The target was a putative Se/S carrier protein-like domain-containing protein from Oscillospiraceae, possibly just one domain of it.

Target sequence: MNFEYCLIVFNSTHAAMAAEKALKGSFEITIMPTLREISQSCGISVRFLPGDYDAVKAFLPGSPVPEGSYTIYGVARVDGKVVPQQLYPELA

The binder was an antibody Fv, with its heavy chain (HC) and light chain (LC) each numbered sequentially.

Starting design: VH: DVQLQQSGAELVRPGASVKLSCKASGYDVLELPLHWVKQTPVHGLEWIGAIHIGLGNTAYSQKFKGKATKTADKSSSTAYMELRSLTSEDSAVYYCTIPTYKGGFKQYWGQGTLVTVSS VL: DIVMTQSPKSMSMSVGERVTLSCKASENVKNLFSWYQQKPEQSPKLLIYGASNRYTGVPDRFTGSGSATDFTLTLSSVQAEDLADYYCGQLTVKLITFGAGTKLELK

This is the structural model for those sequences.
């Protein structure tokens, strides 16, 4: 599936701000409102390029962003609708 | 674009120390980690460690802990690496390099600094 | 620590021959994998990033392939200017791990 962007969502505003600070130096990121289709998070999310997924995922462990505080989605547009797909943690 | 300018060649005695520099210029270099790499004919390219010039955070390869000390001067955007207790095995070309994903993937390299340890 | 194992250590070729270089990682590095070329008295130059993407200015005779632990650099037709040392590496923002290199020589 070709994603338009990737989105990191957080369980707190503190985690979101820590992620923005940690990632902005090395990655192309944008702060945006969390998508309505994603209901269990704070209202702030970090958007990044899909091609950078492996690099961003490898960066986050050991960063100031707490383990277990975030979920990563790939976001596609299907039939004109925004469809998030959870990429991390991987679903069983 | 980022440019990396390294200090000039060093001829030093065994047992001495040497301090190498790598000056980074360009937008946002204080937000990028800078890596040091050693090169010899026998071992090829070996990663020494990294330093975040703006924050001062460091990481070292286990092989180079105790041999190399990295520091930075934020105001001049310059990273330093001190090699101590020099032996002939420290004779090498030392590079600095910066990888980044901003604006598409890029990796910048300094020109290298030759260190020769001889009696 | 991840170990990158390159083979062969060296190779002698004639101009126009097809060359295949191998690099194996001791654990899954996803696509965080790169190939470098280094000519005498020069800094290393990035050839391939993300396992298969050619860096800007790299001729299309260079092809990177593979994923996870097994990676290959192929030159479809070696040219005289391709004489160099070739290194593979895991490349991340936080650390870099290199293979021992492969020397490519002309006969």

The site spanned helices and adjoining loops. HC CDR-H3 hydrogen-bonded to target K24, S26 and E28, while the LC lay against target D54, A55 and F59. Residues without an HC or LC label belong to the target. All structures and binding effects here were a prediction model's presumably reasonable guesses, not measurements.

## Mutant 1: HC 31 and 57

Swapping HC E to D at position 31 and N to F at position 57 increased predicted affinity. HC D31 leaned on K24 instead of G25. In CDR-H2, where asparagine had found no steady partner, phenylalanine packed against S63 and P64, plausibly burying nonpolar surface. HC L32, L55 and T100 also gained contacts, while LC N31 and K94 lost some. Neither swap could be credited alone, and both entered the current lead.

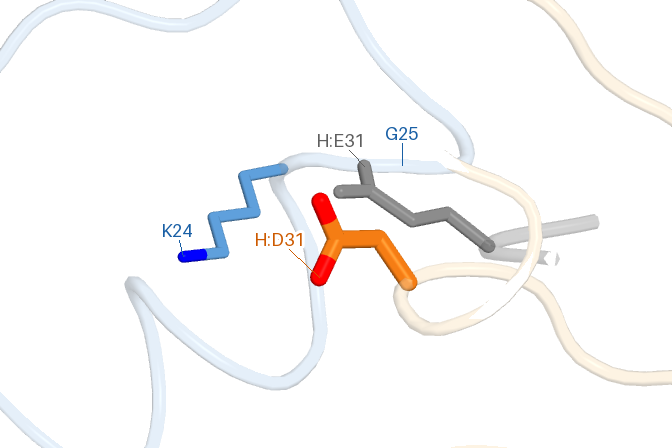
HC E to D at position 31 near K24 and G25, with the old side chain gray, the new one orange and target residues blue. Here and below, any dashes link polar atoms that lie close in one sampled model; the description keeps to bonds found in a majority of the models.

## Mutant 2: HC 31 and 57, LC 30

HC D to Y at position 31, HC F to Y at position 57 and LC K to D at position 30 left predicted affinity about unchanged. HC Y31 covered both K24 and G25, but HC Y57 left S63 and P64 and only grazed F59. LC D30 replaced packing on D54 with a like-charge approach. Gains and losses may have cancelled, and the current lead stayed.

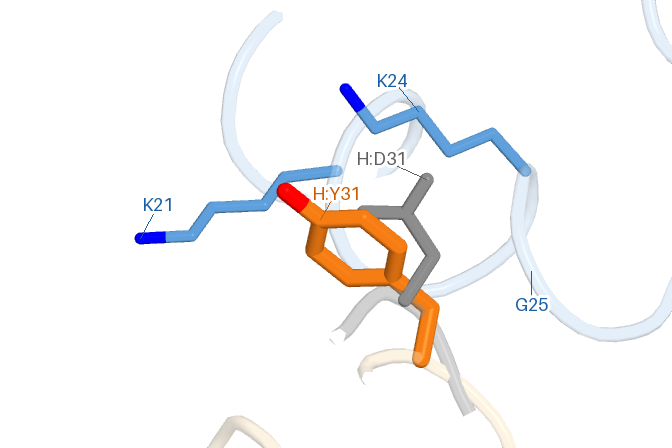
HC D to Y at position 31 near K21, K24 and G25.

## Mutant 3: HC 32 and 55, LC 32

Predicted affinity fell sharply with HC L to R at position 32, HC L to D at position 55 and LC L to F at position 32. These leucines had rested on G25, on K21 and A22, and on D54 and A55, respectively. No reliable complex emerged, perhaps because charge or bulk disrupted their fit.

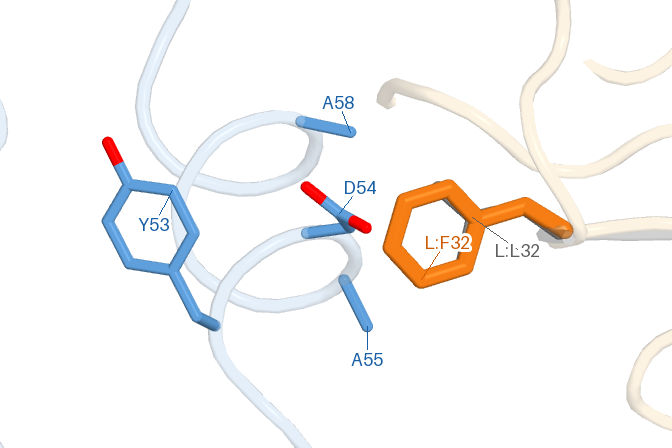
LC L to F at position 32, overlaid on the earlier pose near Y53, D54, A55 and A58.

## Mutant 4: LC 30

LC K to G at position 30 was expected to hurt. Glycine gave up lysine's packing on D54, and a new hydrogen bond from LC K94 to the A58 backbone did not compensate. That packing probably helped, although mutant 2 had lost it without net cost.

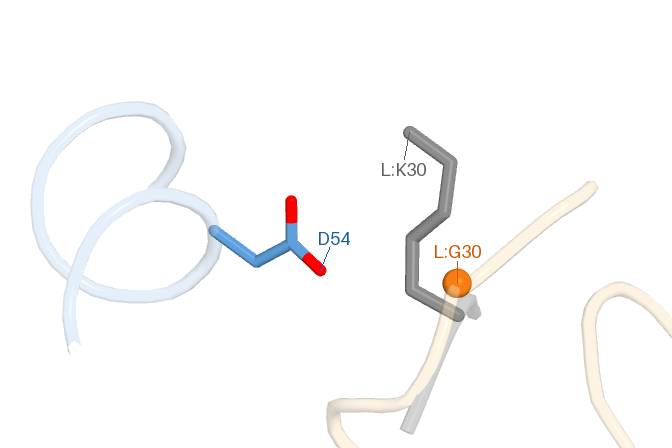
LC K to G at position 30 near D54.

## Mutant 5: HC 31, LC 32

HC D to K at position 31 with LC L to S at position 32 greatly decreased predicted affinity. The binding mode became uncertain. Lysine may have repelled K24, where aspartate had sat, and serine offered less surface to D54 and A55.

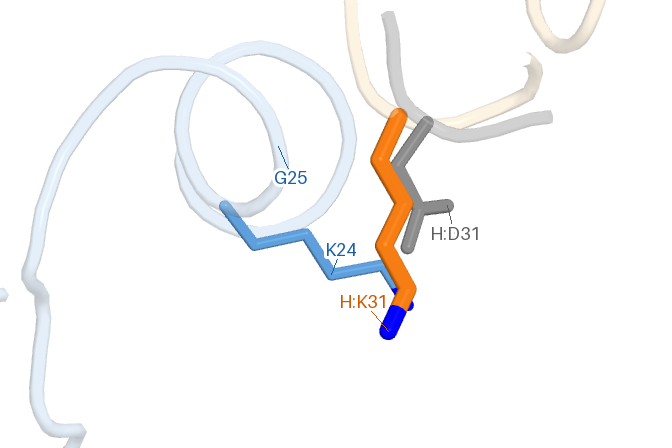
HC D to K at position 31, overlaid on the earlier pose near K24 and G25.

## Mutant 6: HC 55 and 102

HC L to K at position 55 and K to R at position 102 were expected to hurt badly. The model could not place this mutant with confidence. The swap at HC 55 brought positive charge toward K21. HC K102 had hydrogen-bonded to the K24 and S26 backbone, a fit that arginine's broader tip might have disturbed.

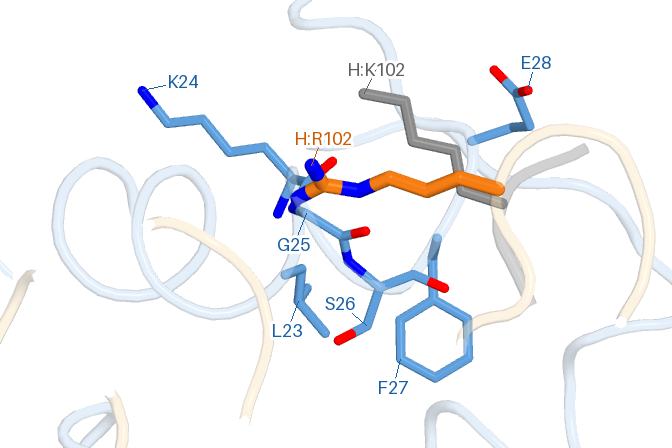
HC K to R at position 102, overlaid on the earlier pose near L23 through E28.

## Mutant 7: HC 101, LC 32

A large drop in predicted affinity followed HC Y to V at position 101 and LC L to I at position 32. No dependable pose remained. Tyrosine had packed on F27 and A55, which valine may have been too short to reach. Isoleucine's earlier branch could also have altered the fit against D54 and A55.

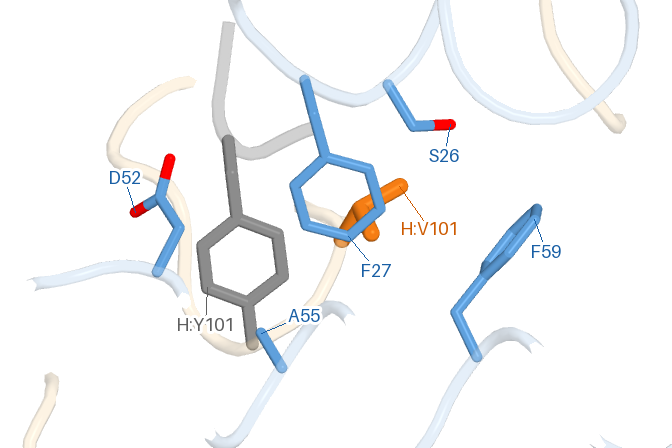
HC Y to V at position 101, overlaid on the earlier pose near S26, F27, D52, A55 and F59.

## Mutant 8: LC 94

LC K to L at position 94 increased predicted affinity. In the current lead, this CDR-L3 lysine had no stable contact, whereas leucine settled against F59 and G62. An aromatic ring beside a glycine presumably suited a nonpolar side chain better than a mobile, charged one. The swap was carried forward.

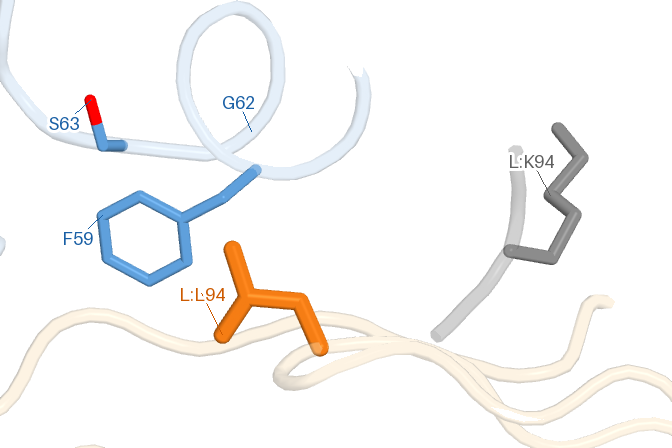
LC K to L at position 94 near F59, G62 and S63, with the old binder overlaid on the new pose.

## Mutant 9: HC 55 and 57

Predicted affinity decreased with HC L to F at position 55 and F to N at position 57. HC F55 took over the F59, S63 and P64 patch from HC 57 but abandoned K21 and A22. HC N57 hydrogen-bonded to the G62 backbone, while HC D31, T100 and K102 lost contacts. One ring apparently could not replace leucine and phenylalanine together.

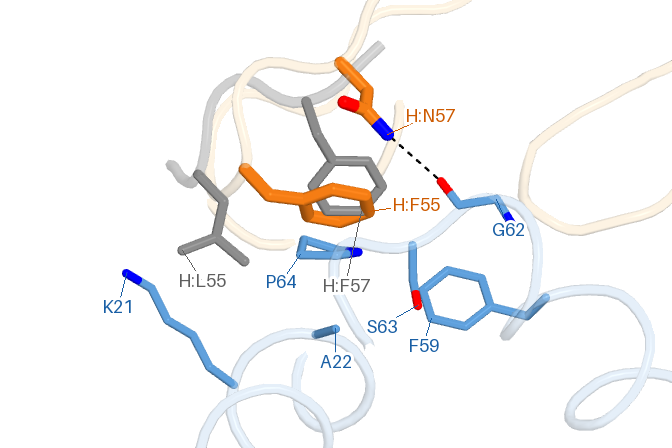
HC L to F at position 55 and F to N at position 57 near K21, A22, F59 and G62 through P64.

## Mutant 10: LC 94

LC L to P at position 94 was expected to hurt. Proline lost the packing on F59 and G62, and HC Y101, HC K102 and LC V93 also shed contacts. Nonpolar character alone seemed insufficient without leucine's reach or backbone freedom.

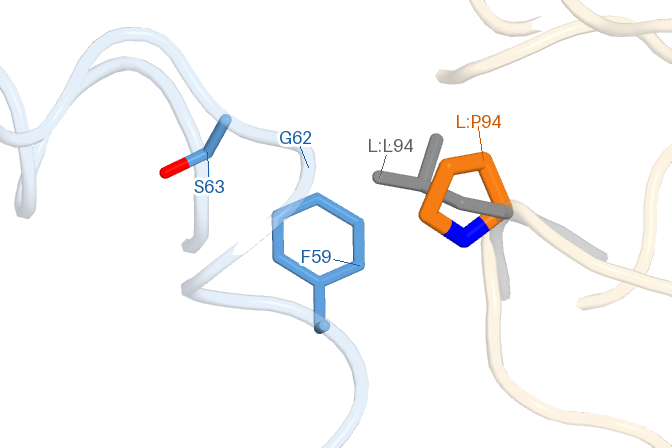
LC L to P at position 94 near F59, G62 and S63.

## Mutant 11: HC 101 and 105, LC 93

HC Y to R at position 101, HC F to V at position 105 and LC V to P at position 93 raised predicted affinity. Arginine kept tyrosine's S26 backbone bond and its packing on F27 and A55, adding a salt bridge to D52 and a hydrogen bond to the G51 backbone. LC P93 retained valine's contacts with S26, F27 and F59, and HC 105 had no steady contact either way. HC P33 and F57 gained packing, while HC T100 lost a bond to S26. The salt bridge was a plausible but unisolated explanation, and all three swaps joined the current lead.

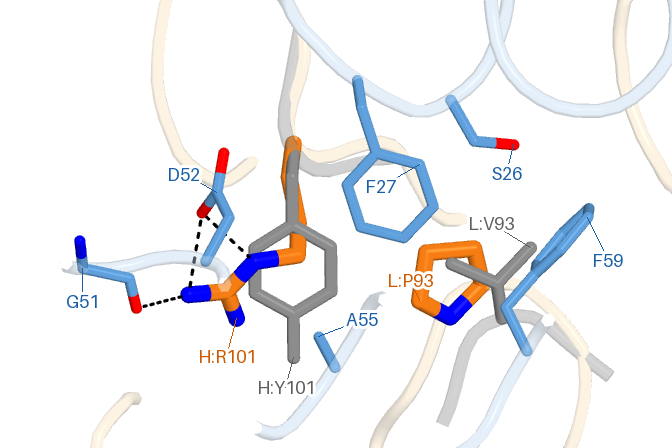
HC Y to R at position 101 and LC V to P at position 93 near S26, F27, G51, D52, A55 and F59.

## Mutant 12: HC 57, LC 32 and 94

HC F to L at position 57, LC L to R at position 32 and LC L to V at position 94 cut predicted affinity steeply. The complex could not be modelled reliably. The swaps at HC 57 and LC 94 shrank side chains covering F59 and G62, while arginine brought bulk toward D54 and A55. Any of these might have contributed.

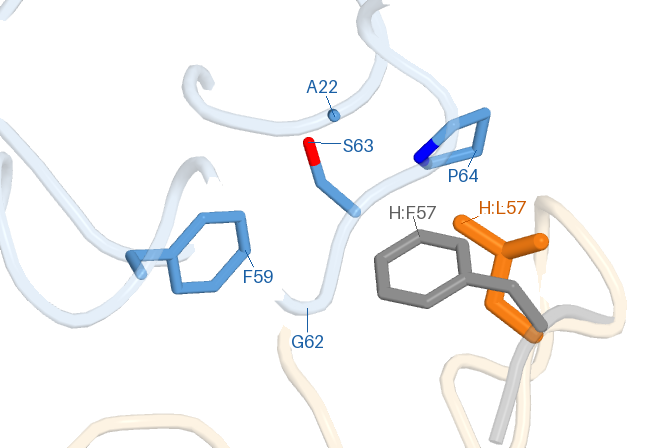
HC F to L at position 57, overlaid on the earlier pose near A22, F59 and G62 through P64.

## Mutant 13: HC 58, LC 93

HC T to I at position 58 and LC P to G at position 93 were expected to hurt severely. The pose was unresolved. Threonine had only brushed G62, whereas proline had nestled against S26, F27 and F59, making lost packing or rigidity at LC 93 the likelier cause.

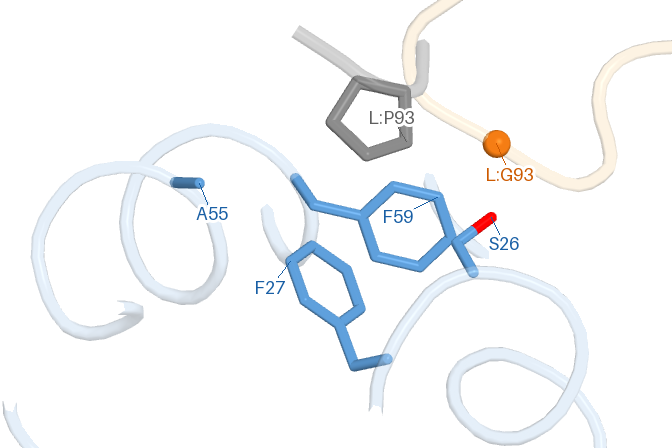
LC P to G at position 93 near S26, F27, A55 and F59.

## Mutant 14: HC 31 and 55, LC 31

With HC D to P at position 31, HC L to F at position 55 and LC N to T at position 31, predicted affinity plunged. No trustworthy placement was found. Proline may have bent CDR-H1 away from K24, and phenylalanine at HC 55 had already left K21 and A22 in mutant 9. LC N31 had scarcely met D54.

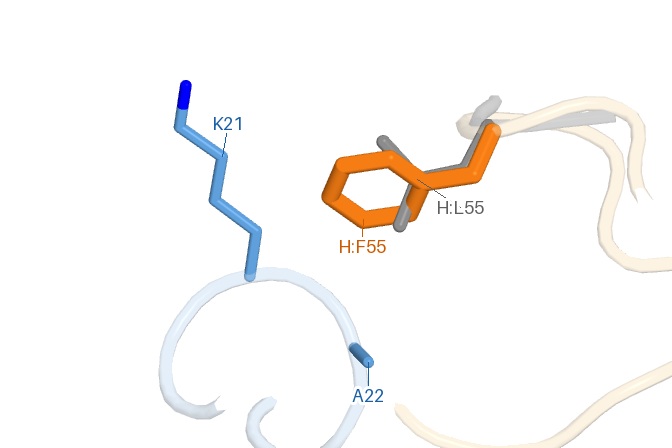
HC L to F at position 55, overlaid on the earlier pose near K21 and A22.

## Mutant 15: HC 31, 57 and 103

HC D to T at position 31, F to L at position 57 and G to Y at position 103 greatly lowered predicted affinity. The orientation was again uncertain. The swaps removed the charge beside K24 and the ring over P64. Tyrosine may also have crowded the spot where glycine's backbone had bonded to E28.

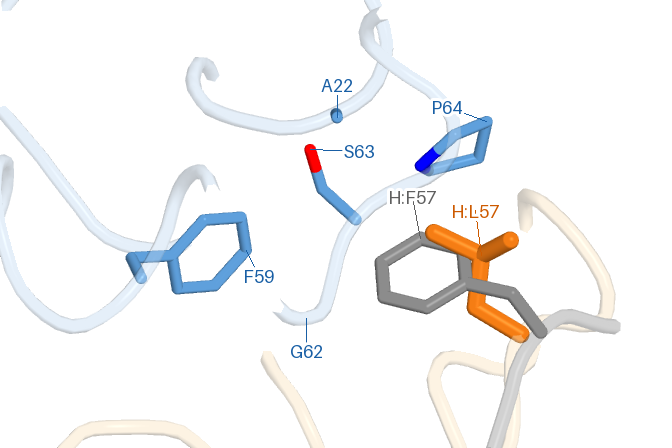
HC F to L at position 57, overlaid on the earlier pose near A22, F59 and G62 through P64.

## Mutant 16: HC 31 and 57

HC D to Y at position 31 with F to N at position 57 caused a large decrease in predicted affinity. No credible pose remained. Since mutant 2 had accommodated HC Y31, suspicion fell on losing the ring that spanned A22, F59 and G62 through P64, although the backgrounds differed.

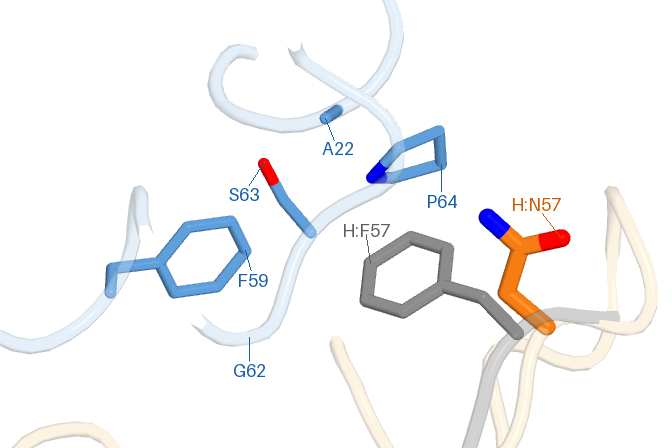
HC F to N at position 57, overlaid on the earlier pose near A22, F59 and G62 through P64.

## The design and its target

Mutant 11 was the best overall, with a confidently modelled interface and far higher predicted affinity than the start. It carried HC D31, F57, R101 and V105, and LC P93 and L94.

Final design: VH: DVQLQQSGAELVRPGASVKLSCKASGYDVLDLPLHWVKQTPVHGLEWIGAIHIGLGFTAYSQKFKGKATKTADKSSSTAYMELRSLTSEDSAVYYCTIPTRKGGVKQYWGQGTLVTVSS VL: DIVMTQSPKSMSMSVGERVTLSCKASENVKNLFSWYQQKPEQSPKLLIYGASNRYTGVPDRFTGSGSATDFTLTLSSVQAEDLADYYCGQLTPLLITFGAGTKLELK

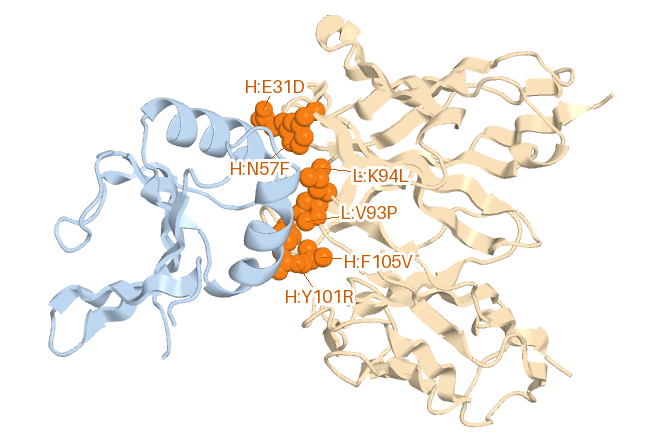
The whole final complex, with the target pale blue, the binder pale orange and side chains that differ from the start as orange spheres.

The predictions favored a CDR-H3 hydrogen-bonded along K24 through E28, using HC T100, R101, K102 and G103, with arginine also reaching D52. Around F59 they favored nonpolar cover: phenylalanine at HC 57, proline or valine at LC 93 and, most clearly, leucine at LC 94. Leucines at HC 32, HC 55 and LC 32 covered G25, A22 and A55, flanked by HC D31 beside K24 and LC K30 beside D54.

The predictions disfavored glycine at LC 30 and proline at LC 94. Less certainly, because those swaps came in combinations, they argued against replacing the three flanking leucines, losing the ring at HC 57, shrinking HC 101 or LC 93, and enlarging HC 102 or 103.